The target is large ribosomal subunit protein eL33 from Pyrococcus abyssi.

Target sequence: MRIKGVVLSYRRSKENQHTNVMIIKPLNVNSREEASKLIGRLVIWKSPSGKLLKGKIVRVHGTKGAVRARFEKGLPGQALGDYVEII

Starting nanobody, numbered sequentially along the chain: EVQLVESGGGLVQPGRSLTLSCAASGFTVSTYLMGWYRQAPGKQRELVAAIARRAIEYADSVKGRFTISRDNAKNSIYLQMNSLRPEDTALYYCAAWGILGGDLVQYWGQGTQVTVSS

Predicted complex (target, then binder):
Amino acid sequence: MRIKGVVLSYRRSKENQHTNVMIIKPLNVNSREEASKLIGRLVIWKSPSGKLLKGKIVRVHGTKGAVRARFEKGLPGQALGDYVEII
Amino acid sequence: EVQLVESGGGLVQPGRSLTLSCAASGFTVSTYLMGWYRQAPGKQRELVAAIARRAIEYADSVKGRFTISRDNAKNSIYLQMNSLRPEDTALYYCAAWGILGGDLVQYWGQGTQVTVSS
């Protein structure tokens, strides 16, 4: 089952930036409980040139349905505000 | 300080059209995930349409009938609703999500009522 989400931001700690970890908002997921069910799922970003960058949802972010996804490679800045597929 | 103000709701007959507007203040609409959600009595709030920097998404039930758009000069988003049906009757909310200081922030408007009936 496919779920669409939007890449909101890179994950950032106080002293470090995790360039391969992204905060994603799945569009119809509005609670921590719903978001927790997505942990372990594959996330795919398709670049404008058609390149697929893959990651996995590793944890919930906050209480309002956002998640953190770790990608095999850091996503480029153009992925911000773009859709991903969660499979 | 952040405000989302919806307008344009009303009572209309089936098959007619309405345009909803959401004026934002306290942030720039082009930098946040913005969307229209709706809630009918006794139901959960559901996505209608979302617009982000590079992407637009619609609920299946409204594809081909509704269009979301953004006007950066007016710092606003819109929902053009064509071919309205009684099942579109709901309170329509403008919503925004962004990251501020590493934290997810979420804002909702007060809602504007859309009623579709004969």

All structures here are computed rather than measured, so every effect on binding is a prediction.

## Trial 1: R54T

Set against the starting design, the first parent, R54T is a tie in predicted binding. In the binder's CDR2, R54 forms a salt bridge with target D82 and hydrogen bonds to the backbones of target Q78 and G81. Threonine bonds only to G81. The lost contacts carry no evident cost in this background, and the parent stays.

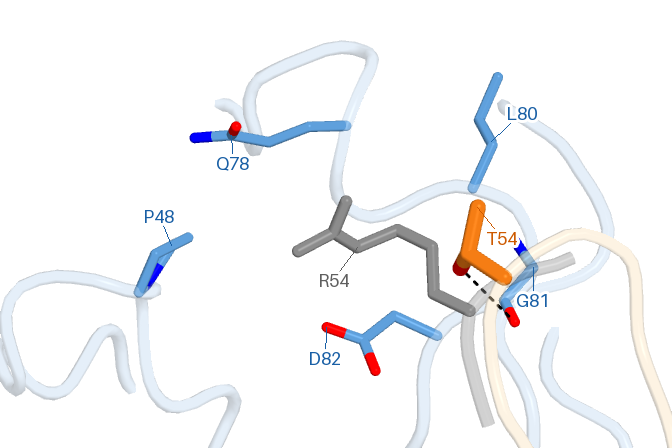
R54T near target Q78, G81 and D82, with the old side chain gray, the new one orange and target residues blue. Each close-up shows one of several predicted models, with close polar atoms joined by dashes; the text follows the consensus of the predictions, so the two can differ.

## Trial 2: Q106A

The modelled interaction of the Q106A variant gains strength over the parent. This CDR3 position rests against target K64 as either glutamine or alanine, and binder W108 now reaches target N30. A smaller side chain may let the neighboring surfaces settle together. Q106A is carried forward.

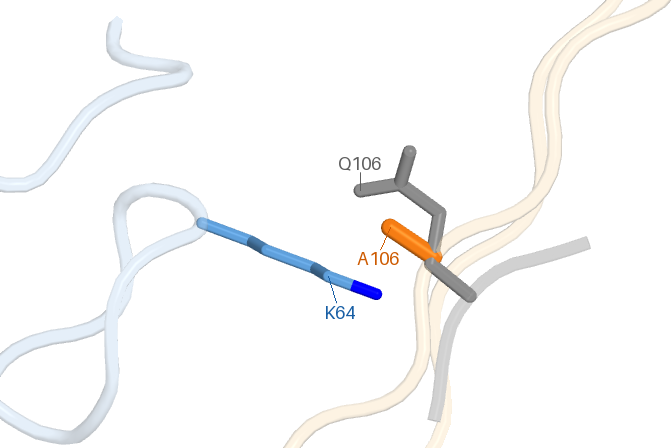
Q106A beside target K64.

## Trial 3: A55T, L100R and G102D

The predicted effect of A55T, L100R and G102D on binding is probably negative. In CDR2, T55 still lies against target D82 and Y83, but its hydrogen bond to G81 is no longer between backbones, and binder R54 loses its own backbone bond to G81. In CDR3, D102 adds a salt bridge with target R11, while position 100 stays out of steady contact. Disturbed backbone pairing may be the cost, though no mutation is isolated. The parent is kept.

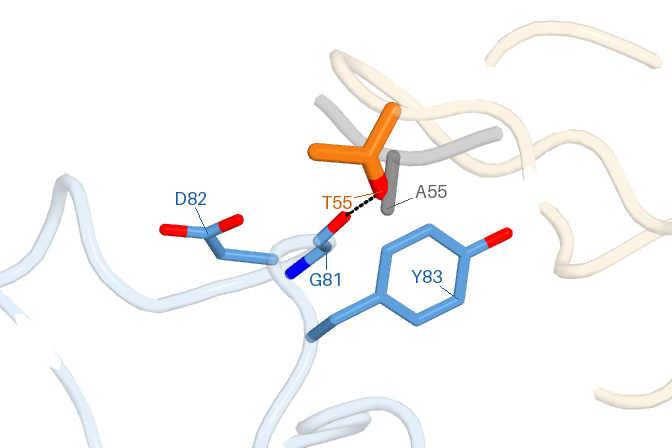
A55T with target G81, D82 and Y83.

## Trial 4: L33D, I56L and I99Y

As far as predicted binding goes, the combination of L33D, I56L and I99Y is highly detrimental. In the parent, L33 of CDR1 contacts target V6, L8, K25 and L27, I99 of CDR3 meets target L8 and I23, and I56 of CDR2 only grazes target Y83. The variant cannot be placed reliably, so its contacts are unknown. Burying a carboxylate among nonpolar groups is costly, which makes L33D a plausible but unproven cause. All three are discarded.

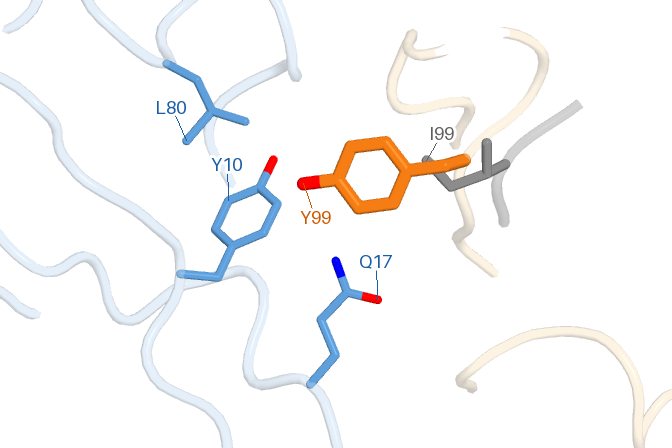
I99Y near target Y10, Q17 and L80, with the old binder superimposed on the new pose.

## Trial 5: W97D, L100R and G102D

On this prediction, W97D, L100R and G102D together would make binding about the same. Within CDR3, D97 adds a salt bridge to the existing contact with target K25, and D102 trades a hydrogen bond to target H61 for a salt bridge with R12. R100 finds no steady partner. Some contacts with target L8 and L27 disappear, perhaps offsetting the new charge pairs. The parent stands.

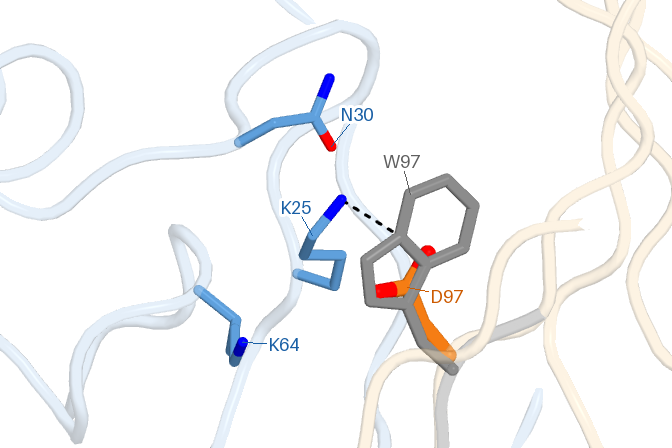
W97D among target K25, N30 and K64.

## Trial 6: R54Y

Between R54Y and the parent, the predicted advantage probably goes to the parent, which is retained. Tyrosine still touches target D82 but gives up arginine's hydrogen bonds to the backbones of target Q78 and G81. A rigid ring may fit this stretch of backbone less well than a long, flexible hydrogen bond donor.

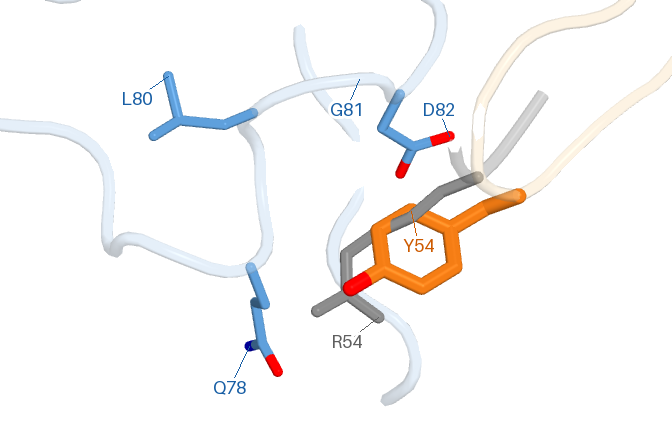
R54Y with target Q78, L80, G81 and D82.

## Trial 7: A106Y

The computed interaction of the A106Y variant loses strength against the parent. Tyrosine contacts target K64 as alanine does, but binder G102 loses its backbone hydrogen bond to target H61. Alanine now outperforms both glutamine and tyrosine, suggesting that bulk here interferes with the seating of CDR3. A106 remains.

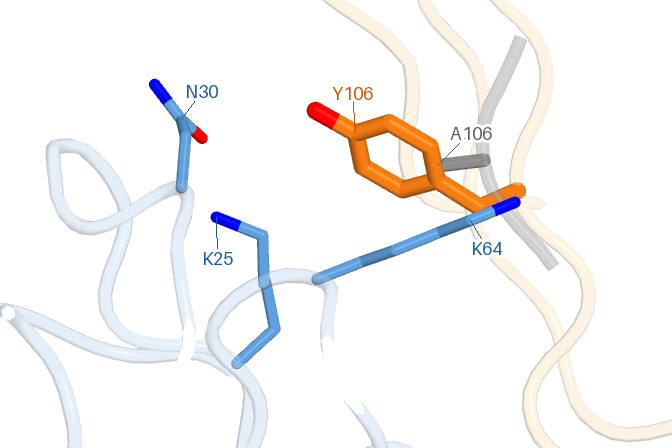
A106Y near target K25, N30 and K64.

## Trial 8: W97E

It would seem that W97E leaves predicted affinity for the target higher. Glutamate keeps tryptophan's contact with target K25 and adds a salt bridge to it, while binder L104 also comes against that lysine. These gains appear to outweigh lost contacts between binder L33 and target L8, and between binder Y37 and A50 and target L27. The variant becomes the parent.

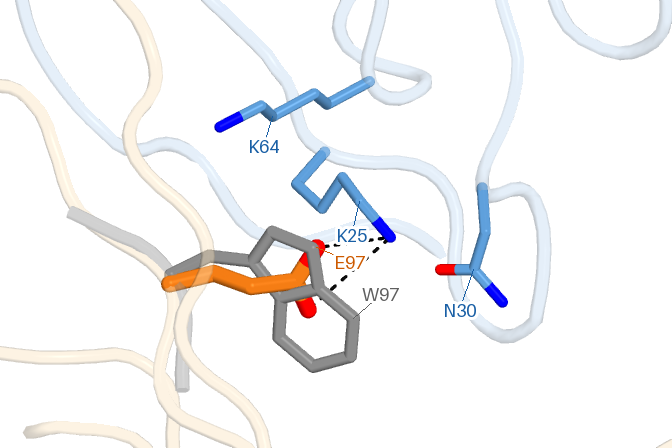
W97E with target K25, N30 and K64.

## Trial 9: E97D

The computed effect of E97D on binding is neutral. Aspartate is one methylene shorter but preserves both the packing and the salt bridge with target K25. Binder L104 leaves that lysine, while framework residue Y37 gains a hydrogen bond to target N30. Either acid seems able to serve, and E97 stays in the parent.

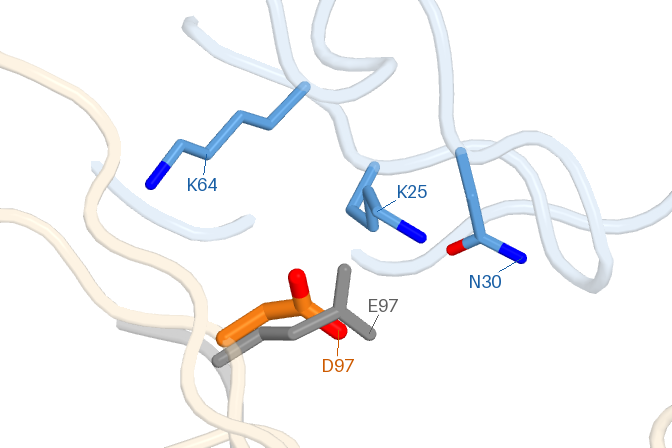
E97D beside target K25, N30 and K64.

## Trial 10: E57V, E97W and I99M

For predicted binding to the target, the set E57V, E97W and I99M is strongly beneficial. In CDR2, V57 gives up glutamate's salt bridge with target K4 but still lies against K4 and L27, and adds Y83. Restoring W97 removes the salt bridge with target K25, and the contacts with target L8 and L27 lost in trial 8 return. M99 covers target L8 and I23, as isoleucine does.

Nonpolar packing may be worth more here than salt bridges, whose charged partners must shed water to pair. The credit belongs to the group, however, and all three mutations pass into the new parent.

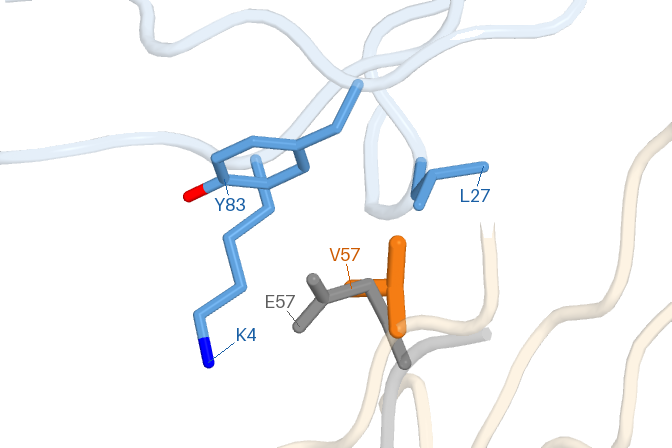
E57V with target K4, L27 and Y83.

## Trial 11: R54T

On this prediction, R54T would make binding weaker in the current parent. Threonine hydrogen bonds to target G81 but loses arginine's contacts with Q78 and D82. Target K4 also loses the backbone hydrogen bond from binder Y58 and the salt bridge from binder D60 that this parent makes. The starting design has neither to lose, which may explain why the same mutation is neutral in trial 1. R54 is kept.

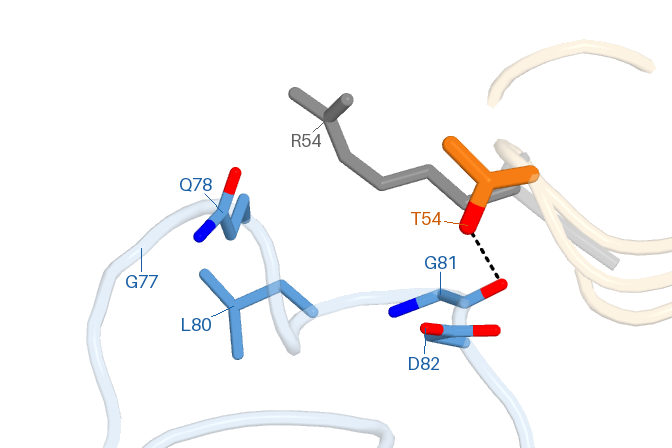
R54T among target G77, Q78, L80, G81 and D82.

## Trial 12: G102S

G102S appears to leave the modelled affinity lower. The backbone hydrogen bond to target H61 survives, so the local contact does not explain the result. The losses lie elsewhere: binder V57 leaves target Y83, and binder Y58 and D60 release target K4. Glycine's flexibility may help the whole binder sit properly, and G102 is retained.

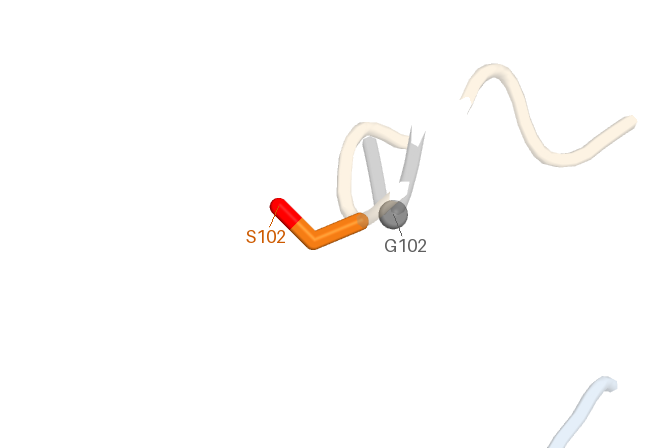
G102S, with no target residue close enough to be drawn.

## Trial 13: R53L, R54L and L104E

Comparing R53L, R54L and L104E with the parent gives a large predicted advantage to the parent. In CDR2, position 53 only skims the target either way, while L54 keeps its packing but cannot supply arginine's hydrogen bond to target Q78. In CDR3, E104 leaves target K25 and gains hydrogen bonds to the backbones of K64 and A66.

These contacts hardly account for so large a drop. Partly burying the glutamate could contribute, but the mutations are not separated, and none is kept.

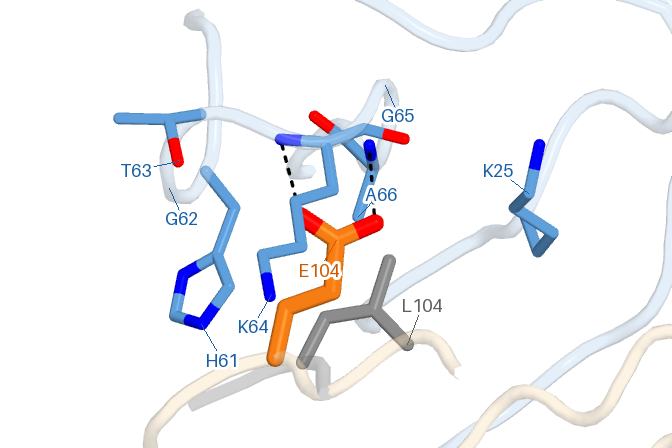
L104E with target K25, H61, K64 and A66.

## Trial 14: M99I, L100R and D103E

With M99I, L100R and D103E, all in CDR3, the predicted interaction loses a little strength. I99 still meets target L8 and I23, R100 has no steady contact, and E103 brushes target H61 as aspartate does. Farther away, binder V57 loses target Y83 and binder Y58 loses target K4. A mild preference for methionine at 99 is possible but not established. The parent is unchanged.

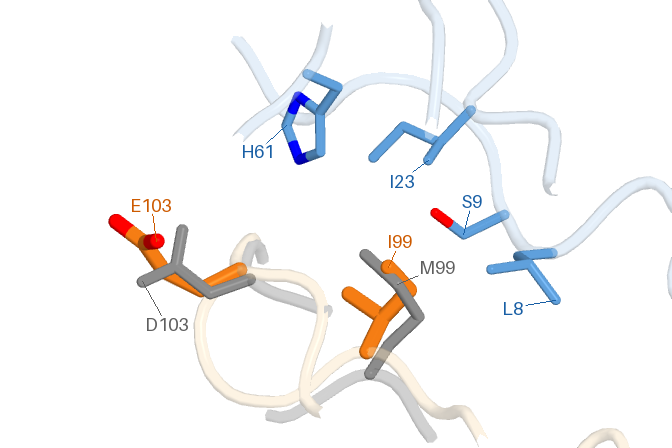
M99I and D103E with target L8, S9, I23 and H61.

## Trial 15: V57E, W97F and M99I

The expected effect of V57E, W97F and M99I on binding is negative. E57 regains its salt bridge with target K4 but leaves Y83, and binder Y58 and D60 lose their bonds to K4. F97 and I99 keep the partners of the residues they replace. Glutamate may merely displace other partners of the lysine, a reading consistent with trial 10, though neither trial isolates position 57. The variant is set aside.

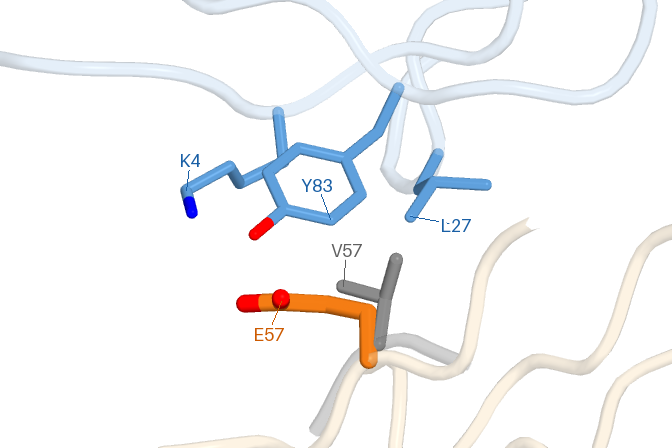
V57E beside target K4, L27 and Y83.

## Trial 16: A52L, R54N and Y58Q

Where modelled binding is concerned, A52L, R54N and Y58Q are together severely detrimental. All lie in CDR2. L52 keeps alanine's contacts with target V6 and G81, but N54 loses target Q78 and D82 and scarcely reaches G81, and Q58 no longer bonds to target K4. The backbone bond from binder A55 to target G81 also goes. The loop seems to be dislodged, although no single mutation can be blamed. The parent carries on.

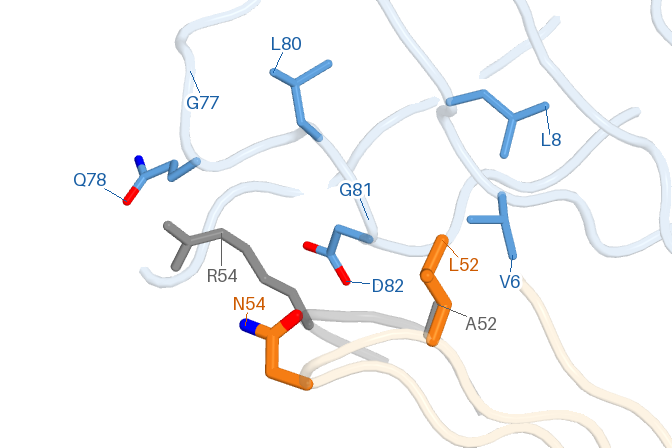
R54N and A52L near target V6, Q78, G81 and D82.

## Trial 17: A59W

By this prediction, A59W would weaken binding. At the end of CDR2, alanine makes only glancing contact with target K4, and tryptophan does no more with target N28. Meanwhile binder R54 shifts its hydrogen bond from target Q78 to L80, and binder L104 loses target A66. The large ring may nudge the binder without adding useful packing, and A59 stays.

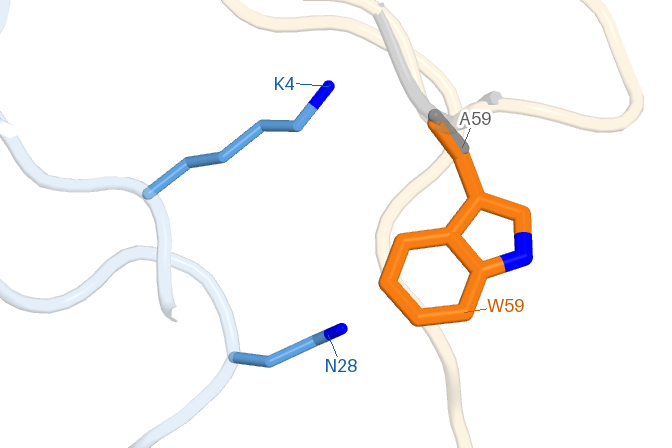
A59W with target K4 and N28.

## What the target wants from a binder

The best design overall comes from trial 10. It differs from the start by E57V, I99M and Q106A, and is predicted to bind far better, with a confidently modelled interface.

Final sequence: EVQLVESGGGLVQPGRSLTLSCAASGFTVSTYLMGWYRQAPGKQRELVAAIARRAIVYADSVKGRFTISRDNAKNSIYLQMNSLRPEDTALYYCAAWGMLGGDLVAYWGQGTQVTVSS

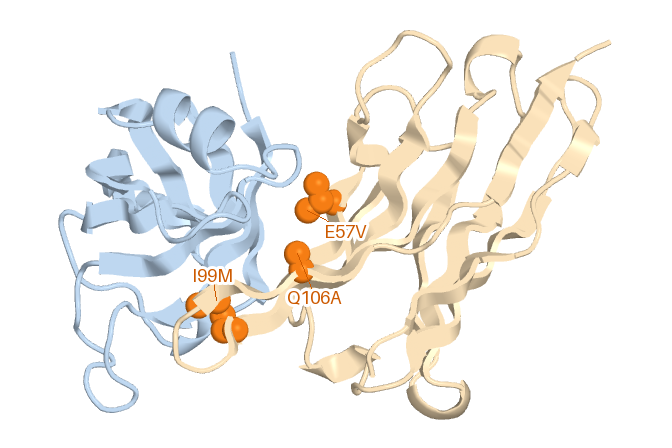
The final complex, with the target pale blue, the binder pale orange and side chains that differ from the start as orange spheres.

The predictions favor nonpolar coverage of the target's strand residues V6, L8, I23 and Y83 and the adjoining loop residue L27. Binder L33, L47, A50, A52, V57 and M99 supply much of it, although V57 and M99 are supported only as part of a group. Opposite target K25, position 97 accepts tryptophan or an acid: glutamate wins as a single mutation, while tryptophan belongs to the best combination.

Around this core, the predictions favor a CDR2 whose backbone pairs with target G81, with arginine at 54 reaching target Q78 and D82, and with binder Y58 and D60 holding target K4. They also favor small residues at three binder positions: alanine at 59 and 106, and glycine at 102.

The changes to avoid are bulk at those small positions, replacement of R54 and, on evidence from combined mutations only, acids in place of L33 or L104. An added salt bridge does not by itself ensure better predicted binding, and it should be weighed against the packing and backbone hydrogen bonds lost elsewhere.